Q: The target is a DUF2059 domain-containing protein: MRPLILSLALWLGASPLWADARHTVLMDVLQIAQLTQILHEEGLEYAEDLNADMLMGTGGAGWQIQAEAIYDPYRLSEGIRKGLEGHVNSDHLEESITFFASDLGQKIIGLENSARVAMADGEVEAAARDRFAALEDTDDARLALLTRMTQTGDLVTRNVTSALNSNYQFLRGMVDGDAYDMTDDEILTEVGADREEITADTESWLGAFLLLAYSPLSDAELEAYVAFSETDAGLALNAGFFAGFDPLYEDIAYALGRAVALNMTAQEL

The starting binder is a nanobody: QLQLVESGGGLVQAGGSMRLSCAASRNILVYVVGWHRQAPGKQRELVAKIFIDLTEYADSVKGRFTISRDNTKNTVYLQMNSLKVEDTAVYYCAAIEPPSGLTYWGQGTQVTVSS

Predicted starting complex, target first:
């Protein structure tokens, strides 16, 4: 699964629902509806990769129906909302709304969404990773800013932990679906063996994505966003976003593992 | 870090047979394992892949090549029969772990089919 990165655009008015009005505003300025549609499309593409690799392309319409249900945009949106509601206090919520409703906040969200869509193209992703690799051992001022944001948000560690937990859940789904006969300890050993490689891939992808997404920002604009990401509100928002996404993507990974195993058994009949 | 080591390549006459082996440094049950080949001046192409008991073959080798695995030895085999000069290439073992998408490659083994 690809690393998760918080990025968001576009202002909408407040919801009429009293208890959820300000969270709904945050979700709207964060453009979560557009993000969940992007994640839905990424999920369907990933599901087709699983069909090609694990089912040898034989998944058919049944597999497609399952993938659509697993990556349902409403399910994705509700998972994010629950994470934000549980982890972002009211002061940090209002500070986040203020920042992301601004012209700069809207620009950042639009750029991140556009870059995420662009990275779905393998040639674009490869070029972006090559560009980042070319800068890694230099004193590039932009790279220094992106490194601050990545380190402050603990983005590498958080995404690696999320990926390892999702990989565990995928293998549990396969075991529970009778495709594997593995103990929990065997699953943990298998997942843990990938940590170093997943870390390197995550660093490469995150660096590539951030460099690509923010290339249209002036240095002052990027500094302002990095500064926001270092505030208590920025830190809380980042933590809340992972708190919403982690259990959501663990459930998705488990469901995918079960669905693969089910489709393998059906072919044996 | 998963390591893959290919063996069994060499020189063979057209119409002959050869078996390639891909030994993995640990359990490969969870991996999709494939054989790829690259002829001089050509792009690398998938030849065959296996996941558990499911297999897929390139049209150019279907009926002549068989991919199999031995989980007790962490090894995947490519049995190549009725070899043609066109099968001359460097053959690479690759493994993909589907949840992560991580791909591991061997160093390759040369297969040369003489006429």
């Amino acid at each position: 699964m690809r690393p998760l990165i918080l990025s968001l655009a576009l202002w909408l008015g407040a919801s009429p629902l009293w208890a959820d009005a300000r969270h709904t505003v945050l979700m709207d300025v964060l453009q979560i509806a557009q993000l969940t549609q992007i994640l839905h499309e990424e999920g369907l593409e990933y599901a087709e990769d699983l069909n090609a690799d694990m089912l040898m392309g034989t998944g058919g319409a049944g597999w497609q129906i399952q993938a659509e249900a697993i990556y349902d945009p409403y399910r994705l949106s509700e998972g994010i909302r629950k994470g934000l509601e549980g982890h972002v206090n009211s002061d940090h919520l209002e500070e986040s709304i203020t920042f992301f409703a601004s012209d700069l906040g809207q620009k950042i969200i639009g750029l991140e969404n556009s870059a995420r869509v662009a990275m779905a193209d393998g040639e674009v992703e490869a070029a972006a990773r090559d560009r980042f690799a070319a800068l890694e051992d230099t004193d590039d001022a932009r790279l220094a800013l992106l490194t601050r944001m990545t380190q402050t948000g603990d983005l590498v560690t958080r995404n690696v932990t999320s990926a390892l937990n999702s990989n565990y859940q995928f293998l549990r789904g396969m075991v529970d679906g009778d495709a594997y006969d593995m103990t929990d300890d065997e699953i943990l050993t298998e997942v843990g063996a990938d940590r170093e490689e997943i870390t390197a891939d995550t660093e490469s992808w995150l660096g590539a994505f951030l460099l690509l997404a923010y290339s249209p920002l002036s240095d002052a604009e990027l500094e302002a966003y990095v500064a926001f990401s270092e505030t208590d509100a920025g830190l809380a928002l980042n933590a809340g976003f992972f708190a919403g996404f982690d259990p959501l993507y663990e459930d998705i990974a488990y469901a995918l593992g079960r669905a693969v195993a089910l489709n393998m058994t059906a072919q044996e009949l | 870090q998963l390591q893959l080591v290919e063996s069994g390549g060499g020189l063979v006459q057209a119409g002959g047979s050869m078996r390639l082996s891909c030994a993995a440094s640990r359990n490969i049950l969870v991996y999709v394992v494939g054989w790829h080949r690259q002829a001089p001046g050509k792009q690398r192409e998938l030849v065959a892949k296996i996941f558990i008991d499911l297999t897929e073959y390139a049209d150019s080798v279907k009926g002549r090549f068989t991919i199999s695995r031995d989980n007790t030895k962490n090894t995947v085999y490519l049995q190549m029969n009725s070899l043609k000069v066109e099968d001359t290439a460097v053959y690479y073992c690759a493994a993909i772990e589907p949840p992560s998408g991580l791909t591991y490659w061997g160093q390759g083994t040369q297969v040369t089919v003489s006429s």

How does it sit?

A: All structures and rankings here come from computation, not from measurement. Numbering runs sequentially along each chain, without an antibody scheme.

The nanobody covers a mostly helical site. In CDR2, Phe51 lies against target Met54, Met174, Tyr180 and Met264, while Lys49 forms a salt bridge with target Asp53. CDR1's Arg26 and CDR3's Tyr104 both engage target Asp194, part of an acidic stretch. The backbone of CDR3's Pro98 and Pro99 hydrogen-bonds to target Tyr46.

Q: Each round modifies the best design so far, the parent. Round 1 is Val30Thr+Phe51Tyr. Val30 touches target Leu171, Tyr180, Met182 and Glu190, and Phe51 occupies that methionine-rich patch. What happens?

A: Computed binding goes down. The nanobody adopts another pose, with Thr30 against target Ser114 and Tyr51 hydrogen-bonding to target Ser114 and Ala115. Two added hydroxyls may suit the original greasy surface less well.

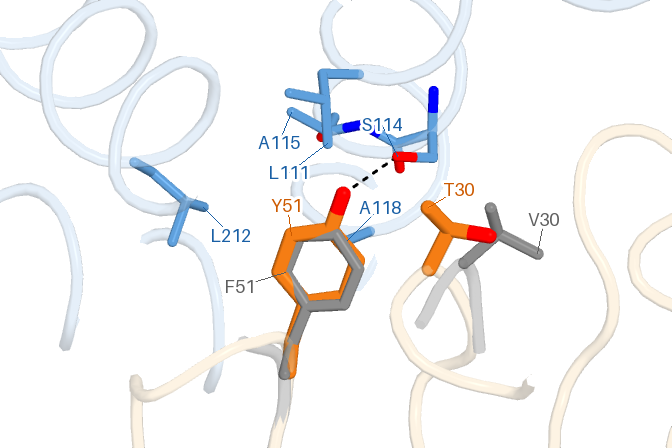
Val30Thr+Phe51Tyr near target Ser114 and Ala115, with the old binder overlaid on the new pose; old side chains are gray, new ones orange and target residues blue. The close-ups each come from a single predicted structure, whose polar contacts are dashed; the discussion ignores those that don't recur across predictions.

Q: Round 2 is Asn27Tyr+Val30Thr. Asn27 only grazes target Glu190, which Val30 also touches. How does it rank?

A: Higher, and it becomes the parent. Thr30 keeps target Leu171, Tyr180 and Met182, while Tyr27 still just grazes Glu190. Binder Tyr31 gains a hydrogen bond to target Asp194, and binder Glu97 no longer sits near Glu190's like charge, so the benefit may be indirect.

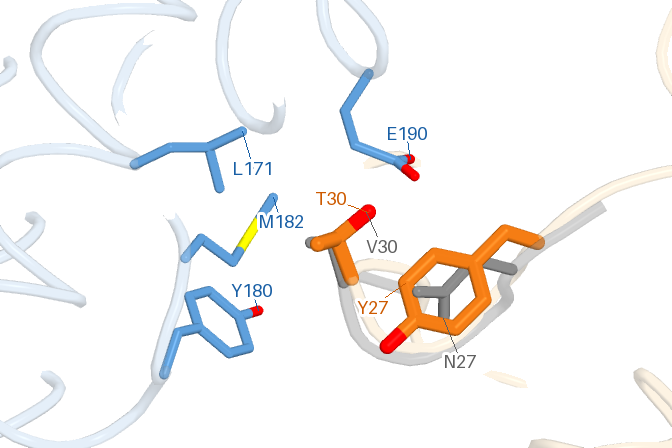
Asn27Tyr+Val30Thr with target Leu171, Tyr180, Met182 and Glu190.

Q: What about Arg26Lys+Tyr104His in round 3? Besides engaging target Asp194, Arg26 touches its Ala193 and Tyr104 its Glu197.

A: Computed binding goes down sharply, and no reliable pose emerges. Disturbing two partners of Asp194 together may be the cause.

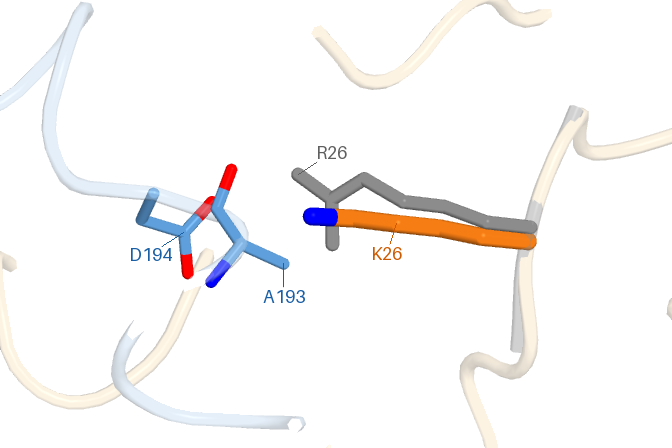
Arg26Lys overlaid on the parent's pose, beside target Ala193 and Asp194.

Q: Round 4 is Asp53His+Leu54Trp. The binder's own Asp53 lies near like-charged target Glu268, and its Leu54 touches target Met56 and Met264. The result?

A: It ranks lower. His53 removes the repulsion and Trp54 adds target Leu55 and Gln267, though binder Leu29 loses target Tyr180. These contacts do not clearly explain the drop.

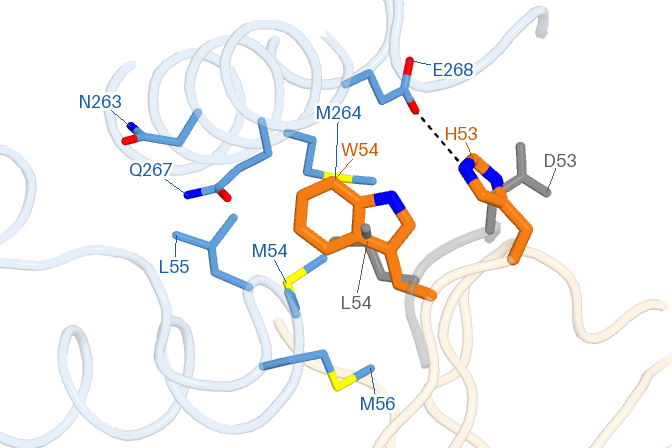
Asp53His+Leu54Trp with target Leu55, Met56, Met264, Gln267 and Glu268.

Q: And round 5, Arg26Met+Tyr104Asn, which replaces a salt bridge partner and a hydrogen bond partner of target Asp194?

A: The pair is computed to be strongly unfavorable, with no dependable placement. Methionine cannot form the salt bridge, which plausibly contributes.

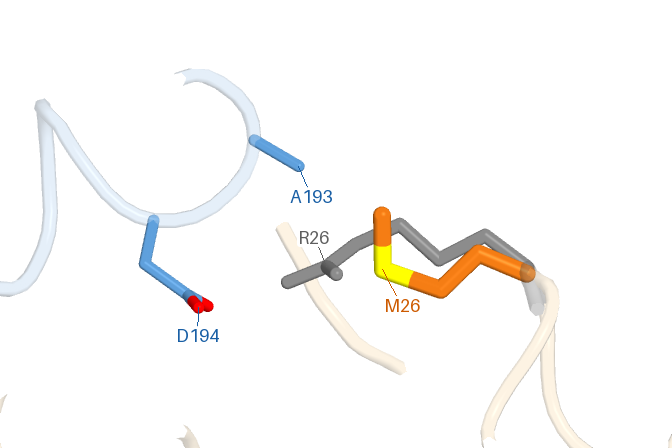
Arg26Met overlaid on the parent's pose, beside target Ala193 and Asp194.

Q: Round 6 is Tyr31Phe+Glu56Ala. Tyr31 hydrogen-bonds to target Asp194, and Glu56 rests on target Met56. What follows?

A: Computed binding goes down. The pose changes, leaving Phe31 without a steady partner and Ala56 against target Glu123. Losing the hydroxyl and shortening position 56 may loosen the original arrangement.

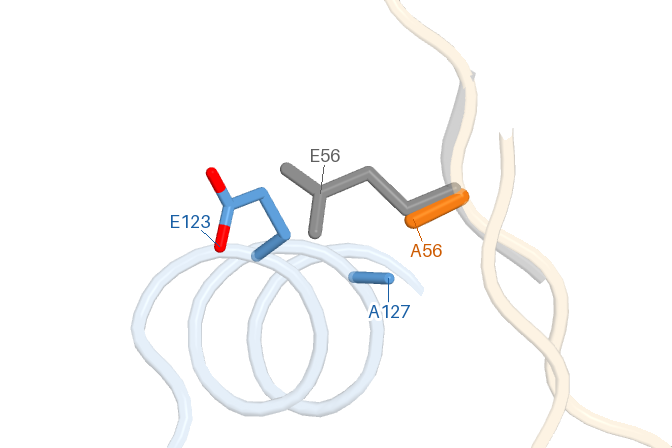
Glu56Ala near target Glu123 and Ala127, with the old binder overlaid on the new pose.

Q: Round 7, Tyr31Met+Lys49Asn, removes that same hydroxyl and the lysine contacting target Ala52, Asp53 and Met56. How does it fare?

A: It ranks far lower. Met31 finds no stable contact, Asn49 keeps only Met56, and binder Tyr104 loses its bond to target Asp194. Weaker pairing with both target aspartates is the likely cost.

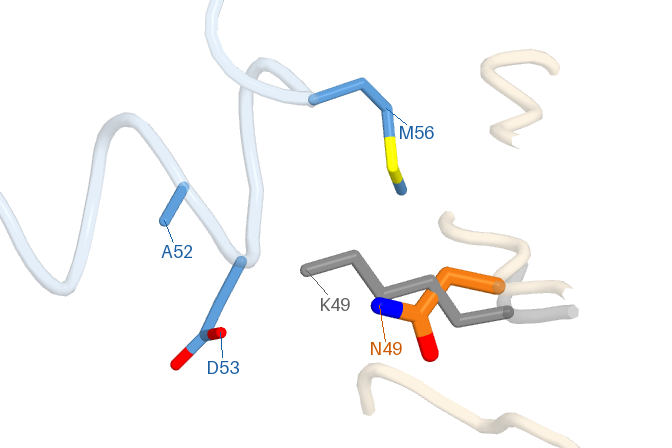
Lys49Asn with target Ala52, Asp53 and Met56.

Q: What of Tyr31Phe+Phe51Tyr in round 8, taking a hydroxyl away from target Asp194 and adding one at the methionine patch?

A: Computed binding goes down steeply. Tyr51 hydrogen-bonds to target Tyr180 but loses Met174, Phe31 merely brushes target Glu190, and binder Glu97 approaches that acid again. Other CDR1 contacts disappear too, suggesting a poorly seated loop.

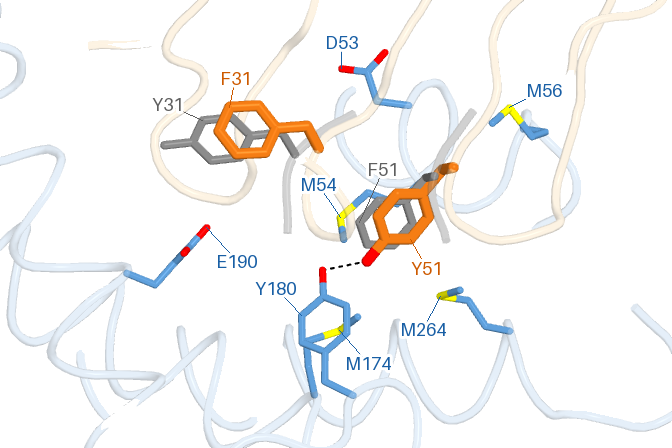
Tyr31Phe+Phe51Tyr with target Met54, Met174, Tyr180, Glu190 and Met264.

Q: Round 9 is Arg26Lys+Phe51Glu, changing the salt bridge to target Asp194 and the ring among the methionines. What is predicted?

A: It is computed to be very unfavorable, and the pose is uncertain. A carboxylate probably suits that nonpolar patch badly, although the lysine may share the blame.

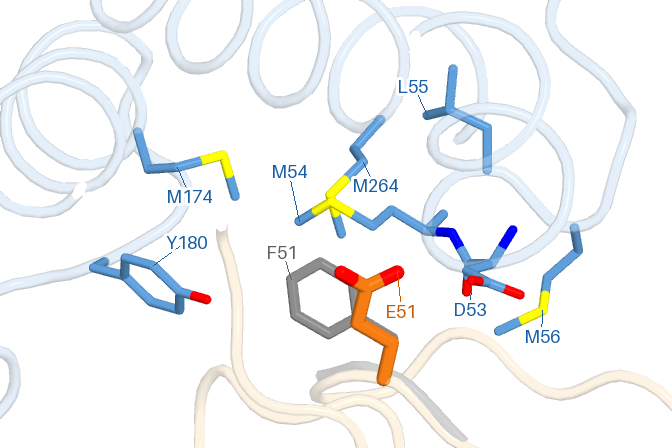
Phe51Glu overlaid on the parent's pose, among target Met54, Met174, Tyr180 and Met264.

Q: In round 10, Arg26Tyr+Thr30Leu, the same arginine changes along with the threonine touching target Leu171, Tyr180 and Met182. Where does it rank?

A: Far lower. Tyr26 hydrogen-bonds to target Glu190, Leu30 trades Leu171 for Glu190, and binder Tyr31 lets go of target Asp194. The new bond seemingly cannot replace two polar links to Asp194.

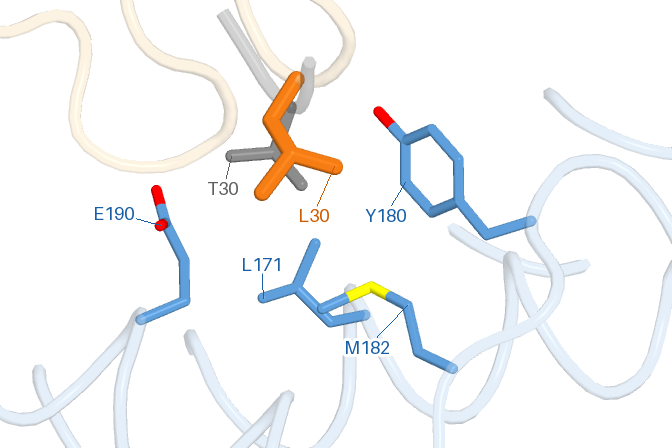
Thr30Leu with target Leu171, Tyr180, Met182 and Glu190.

Q: Round 11 is Val32Asn+Phe51Val. Val32 leans on target Asp53, and Phe51 on the methionine patch. What happens?

A: Computed binding goes far down, without a trustworthy pose. Valine may be too small to span the patch, but its effect cannot be separated from that of Asn32.

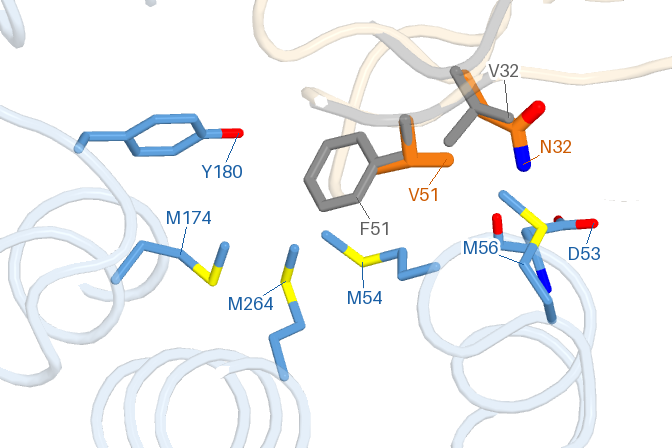
Val32Asn+Phe51Val overlaid on the parent's pose, near target Asp53, Met54, Met174 and Tyr180.

Q: And Tyr27Asn+Glu56Gly in round 12? Tyr27 hardly reaches target Glu190, while Glu56 lies against target Met56.

A: This ranks much lower. Asn27 remains peripheral, Gly56 scarcely meets Met56, and binder Pro99 loses its backbone bond to target Tyr46. Glycine may cost both packing and rigidity.

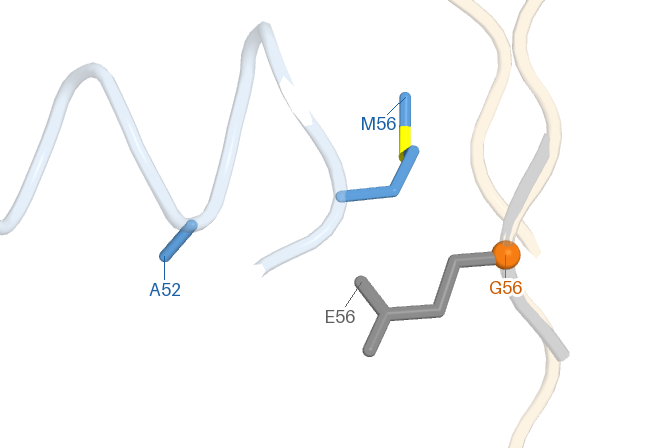
Glu56Gly with target Ala52 and Met56.

Q: Round 13 combines Phe51Tyr+Glu56Gly, at two positions that touch target methionines. How does that go?

A: It is computed to be highly unfavorable. The nanobody shifts, with Tyr51 bonding to target Ser114 and Ala115 and Gly56 lacking steady contact. As in round 6, trimming Glu56 accompanies a changed pose, so it may help seat CDR2.

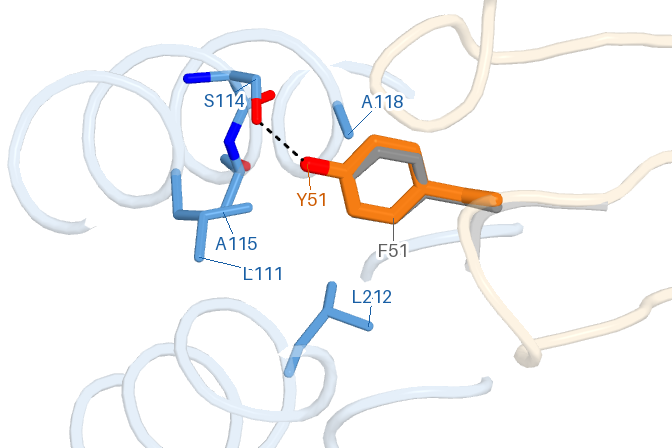
Phe51Tyr near target Ser114, Ala115, Ala118 and Leu212, with the old binder overlaid on the new pose.

Q: Round 14 is Ile96Lys+Glu97Asn in CDR3. Ile96 skims target Asp53, and Glu97 sits near like-charged target Asp194. The outcome?

A: Computed binding goes up, making this the new parent. Lys96 forms a salt bridge with target Asp53, and Asn97 hydrogen-bonds to Asp194. Binder Thr30 and Ser100 also pick up target Glu190 and Ile198, respectively. The pair probably works by adding an attraction and replacing a repulsion with a hydrogen bond, though neither substitution is tested alone.

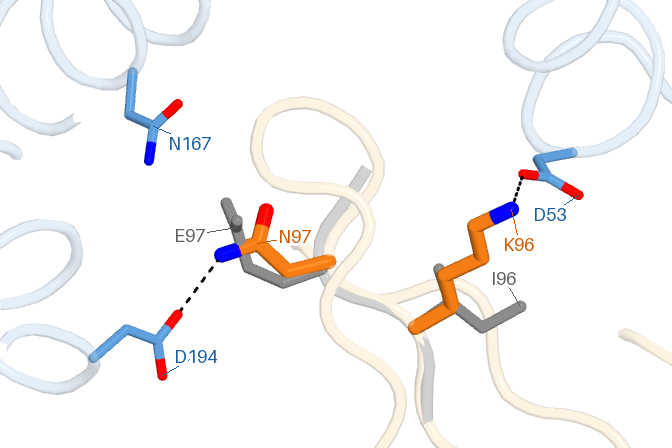
Ile96Lys+Glu97Asn with target Asp53, Asn167 and Asp194.

Q: Round 15 applies Tyr27Asn+Phe51Tyr to that parent, at the faint contact with target Glu190 and the methionine patch. What results?

A: It ranks about the same, so the parent stays. Asn27 has no steady contact, Tyr51 exchanges target Met174 for a hydrogen bond to Tyr180, and some nearby packing is lost. The revised CDR3 may help accommodate Tyr51, but the accompanying substitution also differs from earlier rounds.

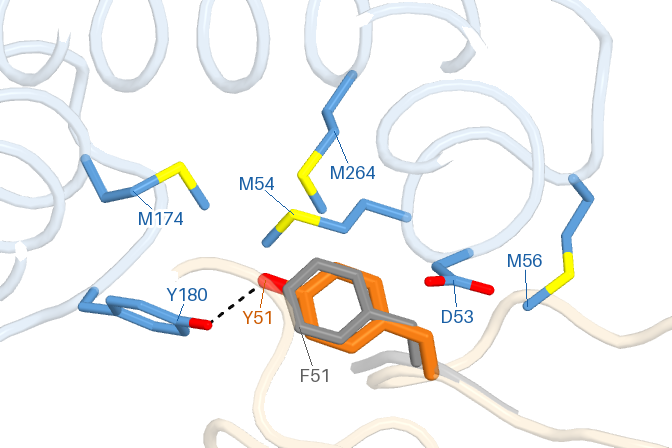
Phe51Tyr with target Met54, Met174, Tyr180 and Met264.

Q: Round 16 is Ser100Val+Tyr104Asn. Ser100 touches target Ile198, and Tyr104 meets target Asp194 and Glu197. How does it compare?

A: Computed binding is essentially unchanged, and the parent is kept. Val100 touches Asp194 and Ile198, Asn104 only brushes Glu197, and binder Leu102 loses Ile198. Valine's packing may offset the losses, or Asn97 may make the tyrosine's bond dispensable.

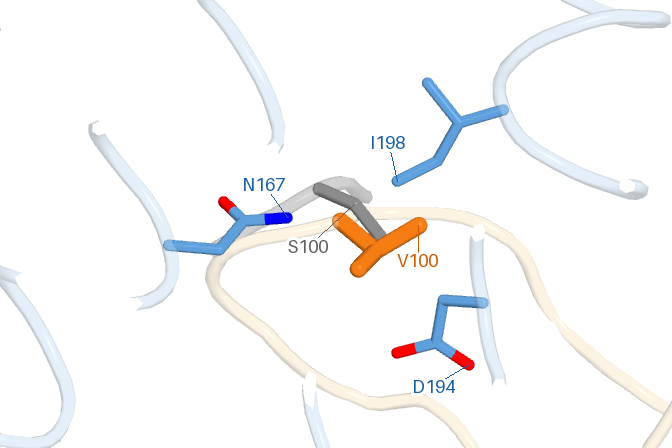
Ser100Val with target Asn167, Asp194 and Ile198.

Q: Which design is best overall?

A: The round 14 design, carrying Asn27Tyr+Val30Thr+Ile96Lys+Glu97Asn. It ranks far higher than the start, and its interface is predicted with confidence: QLQLVESGGGLVQAGGSMRLSCAASRYILTYVVGWHRQAPGKQRELVAKIFIDLTEYADSVKGRFTISRDNTKNTVYLQMNSLKVEDTAVYYCAAKNPPSGLTYWGQGTQVTVSS

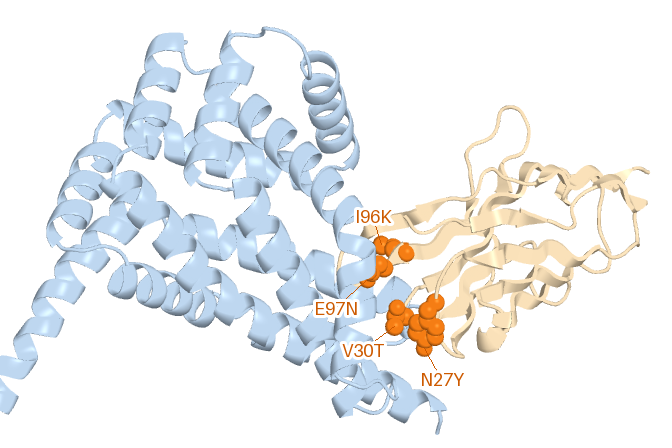
The whole complex, with the target pale blue, the binder pale orange and side chains differing from the start as orange spheres.

Q: What does this target want from a binder?

A: The predictions favor positive charges and hydrogen bond donors facing two target aspartates: binder Lys49 and Lys96 at Asp53, and binder Arg26, Tyr31 and Asn97 at Asp194. Binder Tyr104 joins them but appears replaceable alongside Val100.

They also favor an aromatic ring at binder position 51 against the methionines and Tyr180, with phenylalanine the safer choice. Compact Thr30, Glu56 against target Met56, and the Pro98 and Pro99 backbone at target Tyr46 complete the modelled interface.

Because substitutions come in pairs, the cautions are inferences: avoid an acid at binder position 97, replacing Arg26, Tyr31 or Lys49, a small or charged residue at 51, and cutting position 56 down to alanine or glycine.